One proline, exposed in a short loop between two helices, is the most distinctive feature of this site on a cytoplasmic protein from an unclassified Sphingomonas. Greasy side chains lie around it, with acidic and basic ones close by. What should a small helical binder place against such a surface? Every structure and outcome below comes from a structural model: likely, but not verified by any measurement.

The target's sequence: MSDGTPRAWTVADLAAALSTPDLADTLTAESVGPVDPVLHVRMHHHGDLAIFVSCSGEQIVVSTLLWPVDEQPDADAFNRFLLKAQKLVPLSNFAITEIDGRDYYELIGELSIESSLRLILLELTVLADNALSAAADLRAEFAA

The starting binder, 81 residues long: MRRKTREEYREELRAARAAVEADPGALDDYVDLLHQYKVDLFAGVLDSPDPLAAWEEYRRALAEFGLSLREFARLYRRRQR

The predicted pose of the binder on its target:
Amino acid sequence: MSDGTPRAWTVADLAAALSTPDLADTLTAESVGPVDPVLHVRMHHHGDLAIFVSCSGEQIVVSTLLWPVDEQPDADAFNRFLLKAQKLVPLSNFAITEIDGRDYYELIGELSIESSLRLILLELTVLADNALSAAADLRAEFAA
Amino acid sequence: MRRKTREEYREELRAARAAVEADPGALDDYVDLLHQYKVDLFAGVLDSPDPLAAWEEYRRALAEFGLSLREFARLYRRRQR
Repeated sequence: MSDGTPRAWTVADLAAALSTPDLADTLTAESVGPVDPVLHVRMHHHGDLAIFVSCSGEQIVVSTLLWPVDEQPDADAFNRFLLKAQKLVPLSNFAITEIDGRDYYELIGELSIESSLRLILLELTVLADNALSAAADLRAEFAA
Repeated sequence: MRRKTREEYREELRAARAAVEADPGALDDYVDLLHQYKVDLFAGVLDSPDPLAAWEEYRRALAEFGLSLREFARLYRRRQR
């Protein structure tokens, strides 16, 4: 009988909570890795966009990759623009992350480890919407 | 000091947007006003009993005025030239 008792999420707990039948049309969630697991979420209404969720310390961190920095024309000017645009993008932060020696633009979000499932679902949806908007609105604009 | 209505914001944002078209130096003022509008709109999303529905209304409200990252990017790039 849960009545609002605080919960510190783990990836296993999120995988279970996000795998209910009423969410299956919206997303799938799969725990990856037996040690230090990460949740792999596919957002079905956003072209099966991959979002990775980790739980560590006091935070849930959600992340999605955008595109490689070396494919972005005028990257220095674009990076400066992203920092100026950041406050206009709710619940998501632009970042650069390195994977196998190659830099990628990334959108990340950070939540308290005690956040409600409703807020976690909102964050996933907002992050996915923001990622698609970035690809549609910003990549093409700076390519021209 | 009273809060601006949605219609007052739309009128001011339209005027601020036009000012940037005439003078790219006005961009910072437009961004500040846009940020203020977005903050006022977003205030209810996190507290909503249905945050996903409130998020859809947030996006719809911005789309009705044509407020997008594409438009900001275009205005920003023009100022830098």

The proline is the target's P90, flanked by V89 and L91. Before it runs a helix carrying F81, K84, K87 and L88; beyond it lie R118, L122, V126 and D129, then D137, L138, E141 and F142. The starting binder meets P90 with F42, W55 and Y58. Its R59 pairs with the target's D129, its R70 with D137, and its F72 rests on F81, A85 and L88.

The first mutant combines P49->Y and W55->R. Binder P49, in a loop, has a backbone H-bond to the target's R118. W55, on helix 3, packs against P90, L122, V126 and D129 and also H-bonds to D129. Should this double mutant be considered a gain-of-binding variant?

No, it is predicted to lose binding, and by a wide margin. R55 forms a salt bridge with the target's D129 and packs on T125 and V126, but it no longer covers P90 or L122, and Y49 finds no steady partner. Probably a charge pair does not replace a broad aromatic surface here, though the two swaps cannot be separated. The starting design remains the reference.

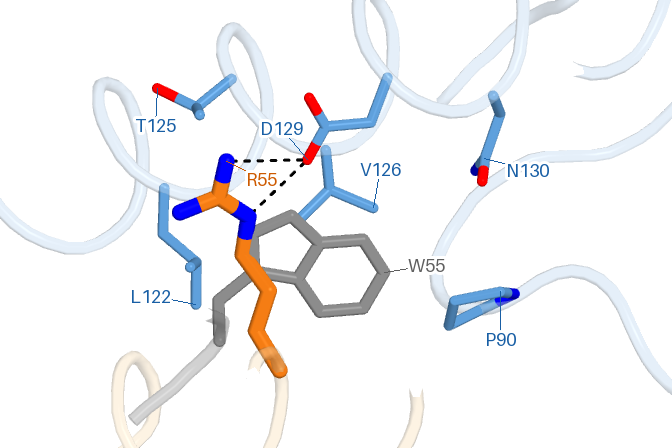
W55->R on the binder, old side chain gray and new one orange, with target residues P90, L122, T125, V126, D129 and N130 in blue. Each close-up shows one of several predicted models, with close polar atoms joined by dashes; the description keeps to bonds found in a majority of the models.

Next, L34->A alone. L34 sits on helix 2 of the binder and packs on the target's L88. Is complex formation with the target favoured or disfavoured by this swap?

Favoured, according to the model, so A34 is carried forward. Yet the contacts show only losses: A34 hardly reaches L88, and the binder's F72 lets go of A85. They do not explain the gain; relief of crowding by the smaller side chain is one possibility.

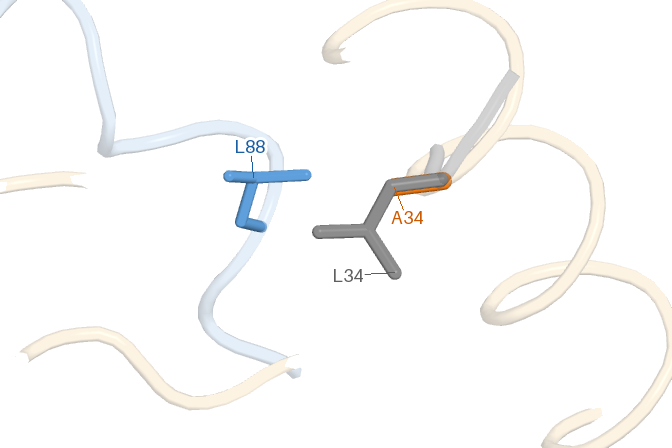
L34->A on the binder, with the target's L88.

Now V31->I, also on helix 2, where V31 packs on the target's L88. Which better describes this mutant: a stronger binder than the best design so far, or a weaker one?

Neither; the two are predicted to bind equivalently, and V31 stays. I31 keeps the packing on L88, while the binder's D28 picks up a salt bridge with the target's K84. Valine and isoleucine are both greasy and close in size, which probably explains the small effect.

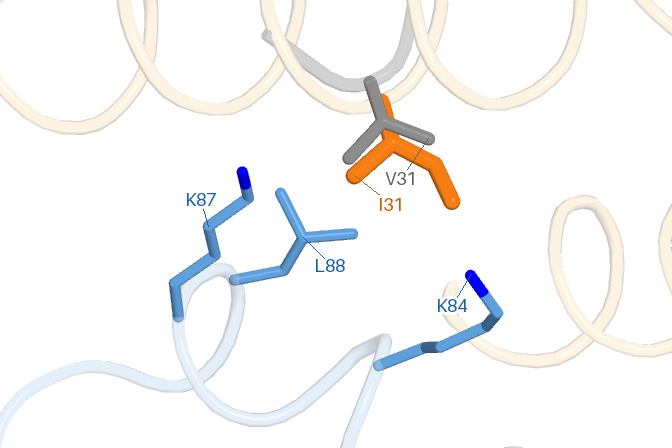
V31->I on the binder, with target residues K84, K87 and L88.

At the far end of the interface, on helix 4, the binder's R77 H-bonds to the backbone of the target's E141 and packs on F142. Does R77->Q make this binder a weaker binder of the target?

No, binding is predicted to be essentially unchanged, and R77 is kept. Q77 still packs on F142 but loses the H-bond to E141. That bond, it seems, contributes little.

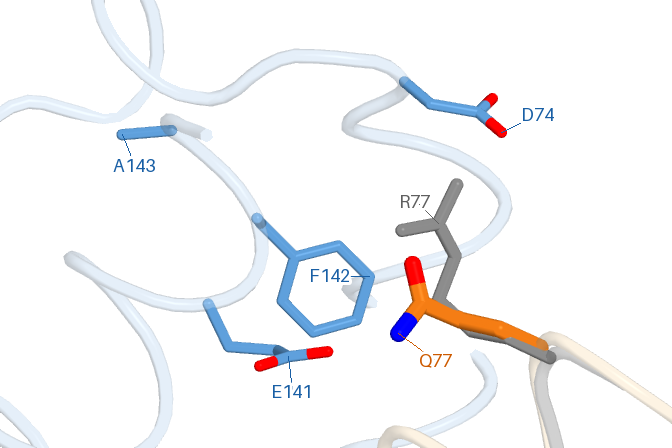
R77->Q on the binder, with target residues D74, E141, F142 and A143.

The next mutant pairs P51->W with R70->H. P51, on helix 3, packs on the target's R118 and L122. R70, on helix 4, H-bonds to the backbone of A136 and both packs on and forms a salt bridge with D137. Compare it with the best design so far: which is expected to bind the target more tightly?

The reference does; the double mutant is predicted to be weaker and is dropped. W51 spreads over R118, L121, L122 and T125, but its neighbour L52 loses L122 and T125, and W55 loses its packing on D129. H70 touches D137 and E141 without the salt bridge or the H-bond. Histidine is often uncharged near neutral pH, so it may be a poorer partner for these acids, though W51 could share the blame.

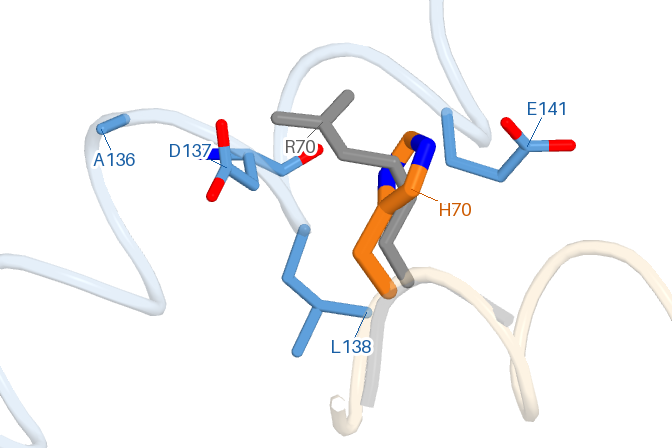
R70->H on the binder, with target residues A136, D137, L138 and E141.

Two more arginines change together: R59->L and R74->I. R59, on helix 3, packs on the target's D129 and forms a salt bridge with it, while R74, on helix 4, only grazes E141. Explain how this pair changes predicted binding.

It erodes binding, so both arginines stay. L59 has little contact left with D129, whereas I74 now packs on E141. The binder's R70 also moves its salt bridge from D137 to E141 and loses its H-bond to A136. A likely factor is that leucine cannot answer D129's negative charge, but the swaps were made together.

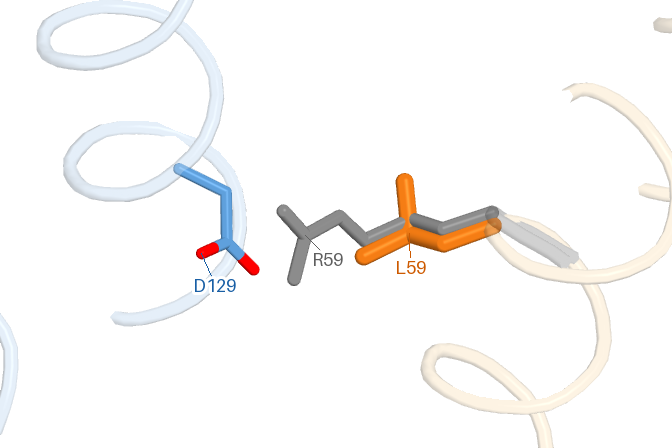
R59->L on the binder, with the target's D129.

What if leucine returns at position 34 while A73 becomes serine? At this stage A34 scarcely meets the target's L88, and A73, on helix 4, packs on F81 and F142. Should the A34->L, A73->S mutant be considered a gain-of-binding variant?

No, it is predicted to lose binding, and both alanines remain. L34 packs on L88 again, and R70 gains a salt bridge with E141, yet S73 keeps F81 and gives up F142. The loss fits the earlier gain from L34->A, but a polar serine beside two phenylalanines may matter as well.

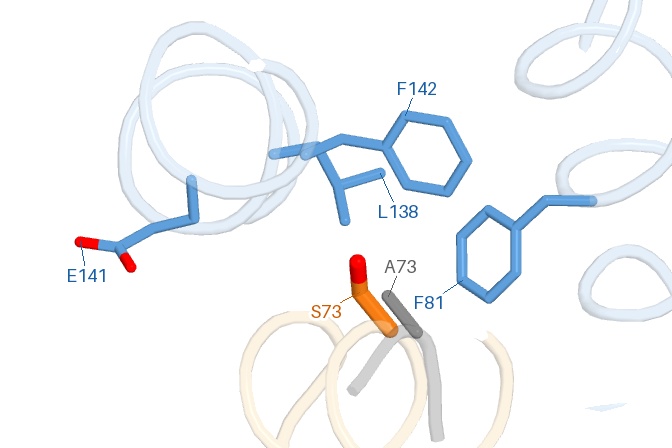
A73->S on the binder, with target residues F81, L138, E141 and F142.

On helix 3, the binder's E56 lies close to the target's D129, negative beside negative. Is complex formation favoured or disfavoured by E56->K?

Neither; formation is predicted to be unaffected, and E56 stays. K56 makes no steady contact with the target, so the swap removes a like-charge pair without creating a salt bridge. The original repulsion was probably weak.

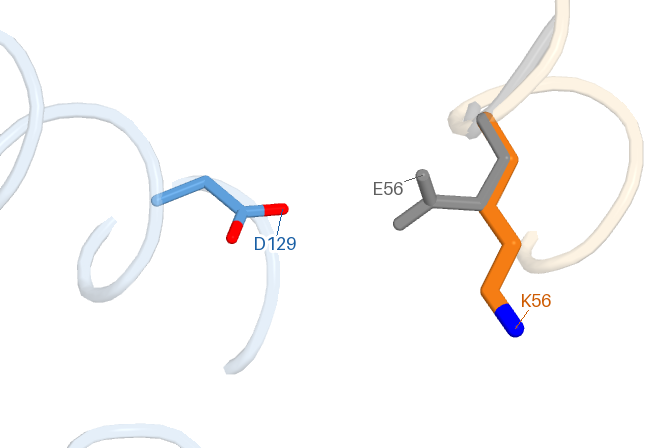
E56->K on the binder, with the target's D129.

L69->I and R77->M come next, both on helix 4. L69 packs on the target's V89 and L138; R77 H-bonds to the backbone of E141 and packs on F142. Is this double mutant a stronger binder than the best design so far, or a weaker one?

A weaker one, by prediction, so neither swap is kept. I69 leaves V89 and packs on F81, D137 and L138 instead, while M77 retains only F142. R77->Q gave up the same H-bond at no clear cost, which hints that the change of shape at 69 matters more, though methionine is not glutamine and the pair was never split.

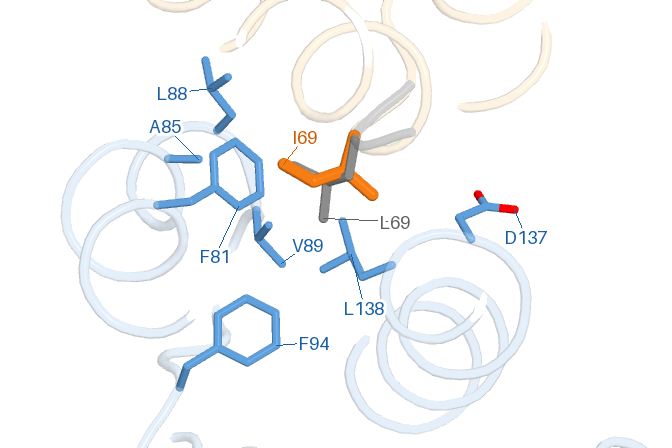
L69->I on the binder, with target residues F81, A85, L88, V89, F94, D137 and L138.

Four swaps now arrive at once: Y30->L, S48->A, L52->Q and W55->Y. Y30 and S48 have no steady contact with the target. L52 packs on L122 and T125; W55 packs on P90, V126 and D129 and H-bonds to D129. Does this mutant become a weaker binder of the target?

No, a stronger one is predicted, and all four swaps are carried forward. Y55 keeps everything W55 had and adds L122, while Q52 barely brushes L122. On helix 2, H35 and K38 both H-bond to the backbone of K87, although K38 loses L88. Tyrosine plausibly suits position 55 because it is both aromatic and polar, but the gain belongs to the set, not to any one member.

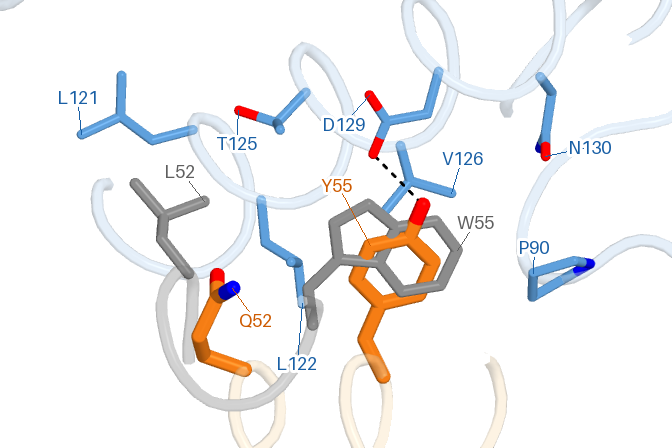
W55->Y and L52->Q on the binder, with target residues P90, L121, L122, T125, V126, D129 and N130.

Consider K38->V with Q52->F. K38 H-bonds to the backbones of the target's K87 and V89 and packs on P90; Q52 scarcely touches L122. Which is expected to bind more tightly, this mutant or the best design so far?

The reference does, so K38 and Q52 stay. V38 still packs on P90 but has lost both H-bonds, and F52 packs on L121 and L122. Elsewhere Y55 comes away from P90, and H35 loses its H-bond to K87. Valine's side chain cannot form H-bonds, which probably hurts, though F52 may disturb its surroundings too.

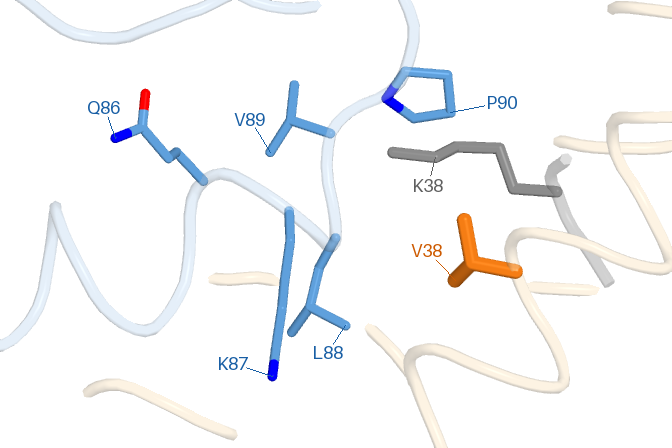
K38->V on the binder, with target residues Q86, K87, L88, V89 and P90.

Another set of four: Y55->H, R59->I, Y76->V and R77->M. Y55 packs on the target's P90, L122, V126 and D129 and H-bonds to D129; R59 has a salt bridge with D129; Y76 packs on F81 and K84; R77 packs on F142 and H-bonds to the backbone of E141. Explain how the set changes predicted binding.

It weakens it, and none of the four is kept. H55 holds only P90 and V126, I59 just grazes P90, V76 keeps F81 alone, and M77 packs on E141 and F142. D129 has lost both its H-bond and its salt bridge, a plausible cause, but no single swap can be blamed.

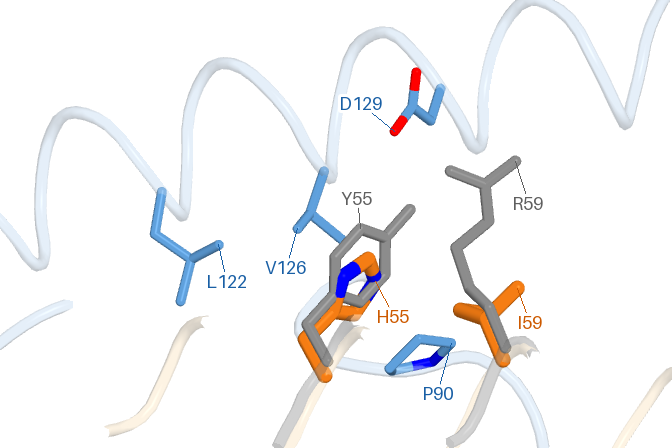
Y55->H and R59->I on the binder, with target residues P90, L122, V126 and D129.

D32->E and L69->R follow. D32, on helix 2, forms a salt bridge with the target's K87, and L69 packs on S133 and L138. Should this mutant be considered a gain-of-binding variant?

No, a loss of binding is predicted, and D32 and L69 remain. E32 keeps the salt bridge with K87. R69 packs on V89, D137 and L138 and H-bonds to N130, so it gains contacts yet does not help. Suspicion falls on the large charged side chain placed among greasy ones, without proof, since E32 came along.

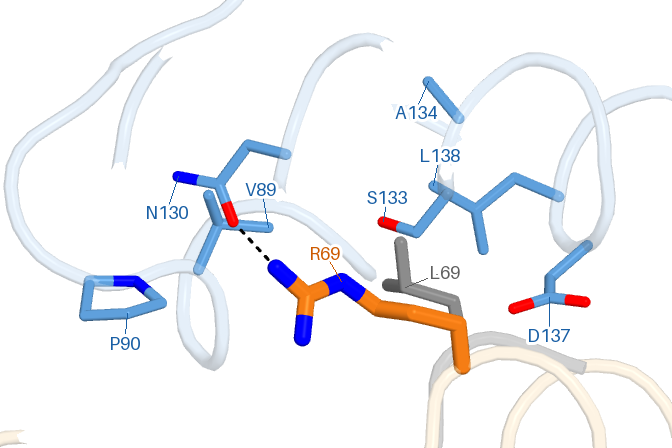
L69->R on the binder, with target residues V89, P90, N130, S133, A134, D137 and L138.

Two aromatic residues on helix 4 change next: F72->W and Y76->F. F72 packs on the target's F81, A85 and L88, and Y76 on F81 and K84. Is complex formation favoured or disfavoured by the pair?

Favoured, the model predicts, and both swaps are carried forward. W72 covers F81 and L88, while F76 holds F81 and K84 and takes over A85. L69 also gains A134, together with packing and a backbone H-bond to D137; in exchange, D32 and H35 lose their polar contacts with K87. Both swaps preserve an aromatic ring against F81, which probably helps, but their shares are unknown.

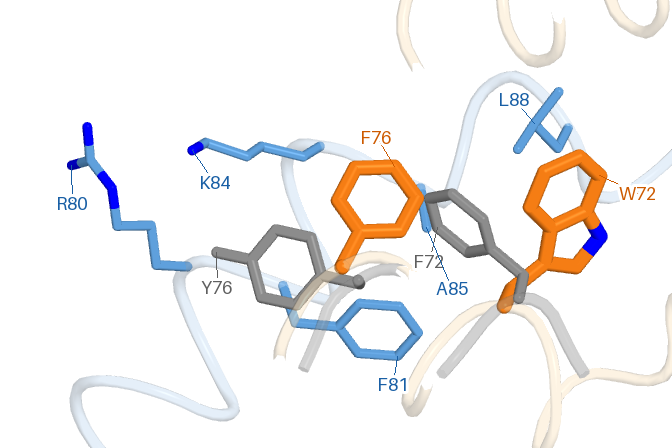
F72->W and Y76->F on the binder, with target residues R80, F81, K84, A85 and L88.

The next mutant carries D32->E, F42->P, Y58->N and R70->A. D32 now barely meets the target's K87. F42 packs on P90 and L91. Y58 packs on L88 and P90 and H-bonds to the backbone of L88. R70 packs on D137, forms salt bridges with D137 and E141, and H-bonds to A136 and D137. Is this a stronger binder than the best design so far, or a weaker one?

A much weaker one, by prediction, and all four swaps are dropped. E32 regains a salt bridge with K87, but P42 and N58 have no steady contact, A70 only grazes D137 and E141, and the whole binder shifts on the target. Losing two aromatic residues and an arginine together is probably too much, though the individual costs stay hidden.

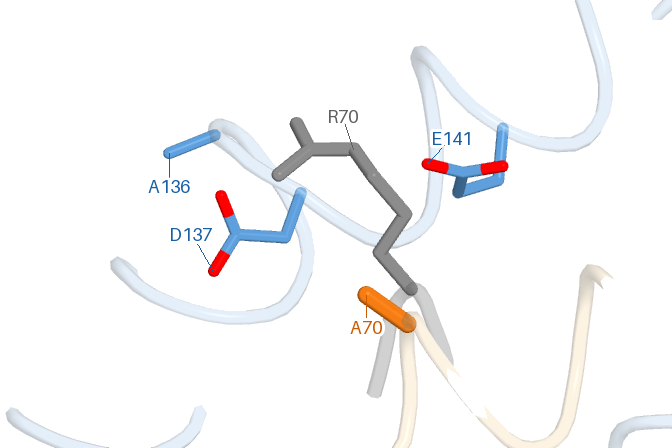
R70->A on the binder, with target residues A136, D137 and E141.

Last come S68->T and W72->I. S68, in a loop, barely touches the target's D137, while W72 packs on F81 and L88. Does this pair make the binder a weaker binder of the target?

Yes, weaker, the model predicts, so S68 and W72 stay. I72 still packs on F81 and L88, and new salt bridges link D32 to K87 and R74 to E141. However, T68 touches nothing steadily, and L69 loses S133, A134 and its backbone H-bond to D137. Isoleucine offers less surface than tryptophan and no aromatic ring, a likely but not isolated cause.

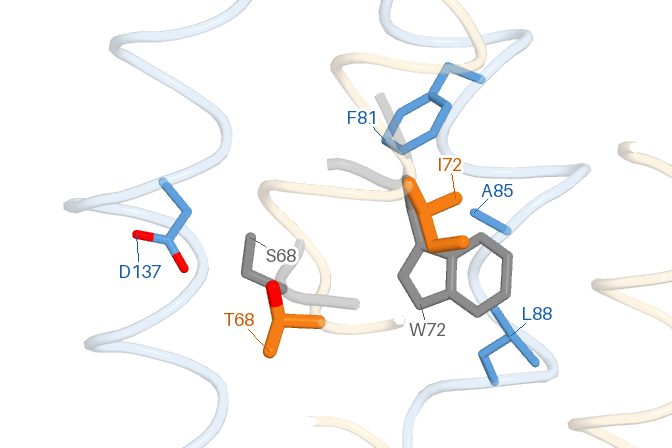
W72->I and S68->T on the binder, with target residues F81, A85, L88 and D137.

The best design overall is therefore the one reached with F72->W and Y76->F, which also carries Y30->L, L34->A, S48->A, L52->Q and W55->Y. It is predicted to bind far better than the starting design: MRRKTREEYREELRAARAAVEADPGALDDLVDLAHQYKVDLFAGVLDAPDPQAAYEEYRRALAEFGLSLREWARLFRRRQR

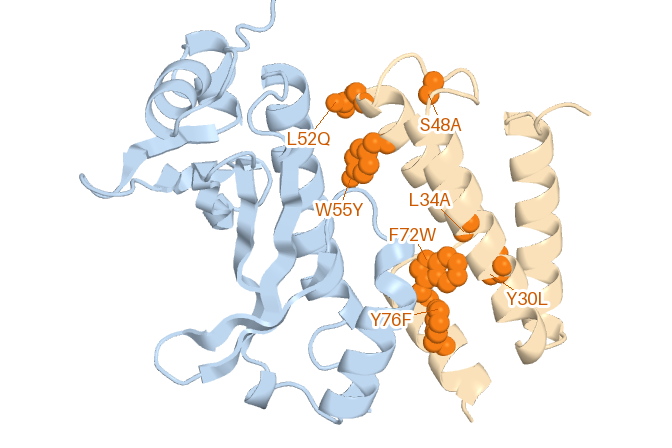
The whole final complex, target pale blue and binder pale orange, with the side chains that differ from the start shown as orange spheres.

What, then, does this target want from a binder? Around P90, the predictions favor aromatic side chains at 42, 55 and 58, with a polar group at 55 that can also reach D129, and a lysine at 38 that H-bonds to the target's backbone. Arginine, at 59 facing D129 and at 70 facing D137 and E141, looks valuable; every uncharged or weakly charged replacement tried there sits in a weaker mutant. Against F81 and L88, aromatic residues at 72 and 76 are favored, with leucine at 69 and alanine at 73 beside them. Position 34 prefers to be small, the clearest of these lessons because L34->A was tried alone. Positions 31 and 56 tolerate the single swaps tried, and 77 accepts glutamine.

What to avoid is trading aromatic surface near P90 or F81 for small, aliphatic or merely charged side chains, and removing the positive charges that face the target's acids. Most of these warnings come from swaps made together, so they are leanings of the model, not settled rules. Contact counting alone is a poor guide too: L34->A loses contacts yet is predicted to improve binding, while L69->R gains some within a mutant predicted to bind less well.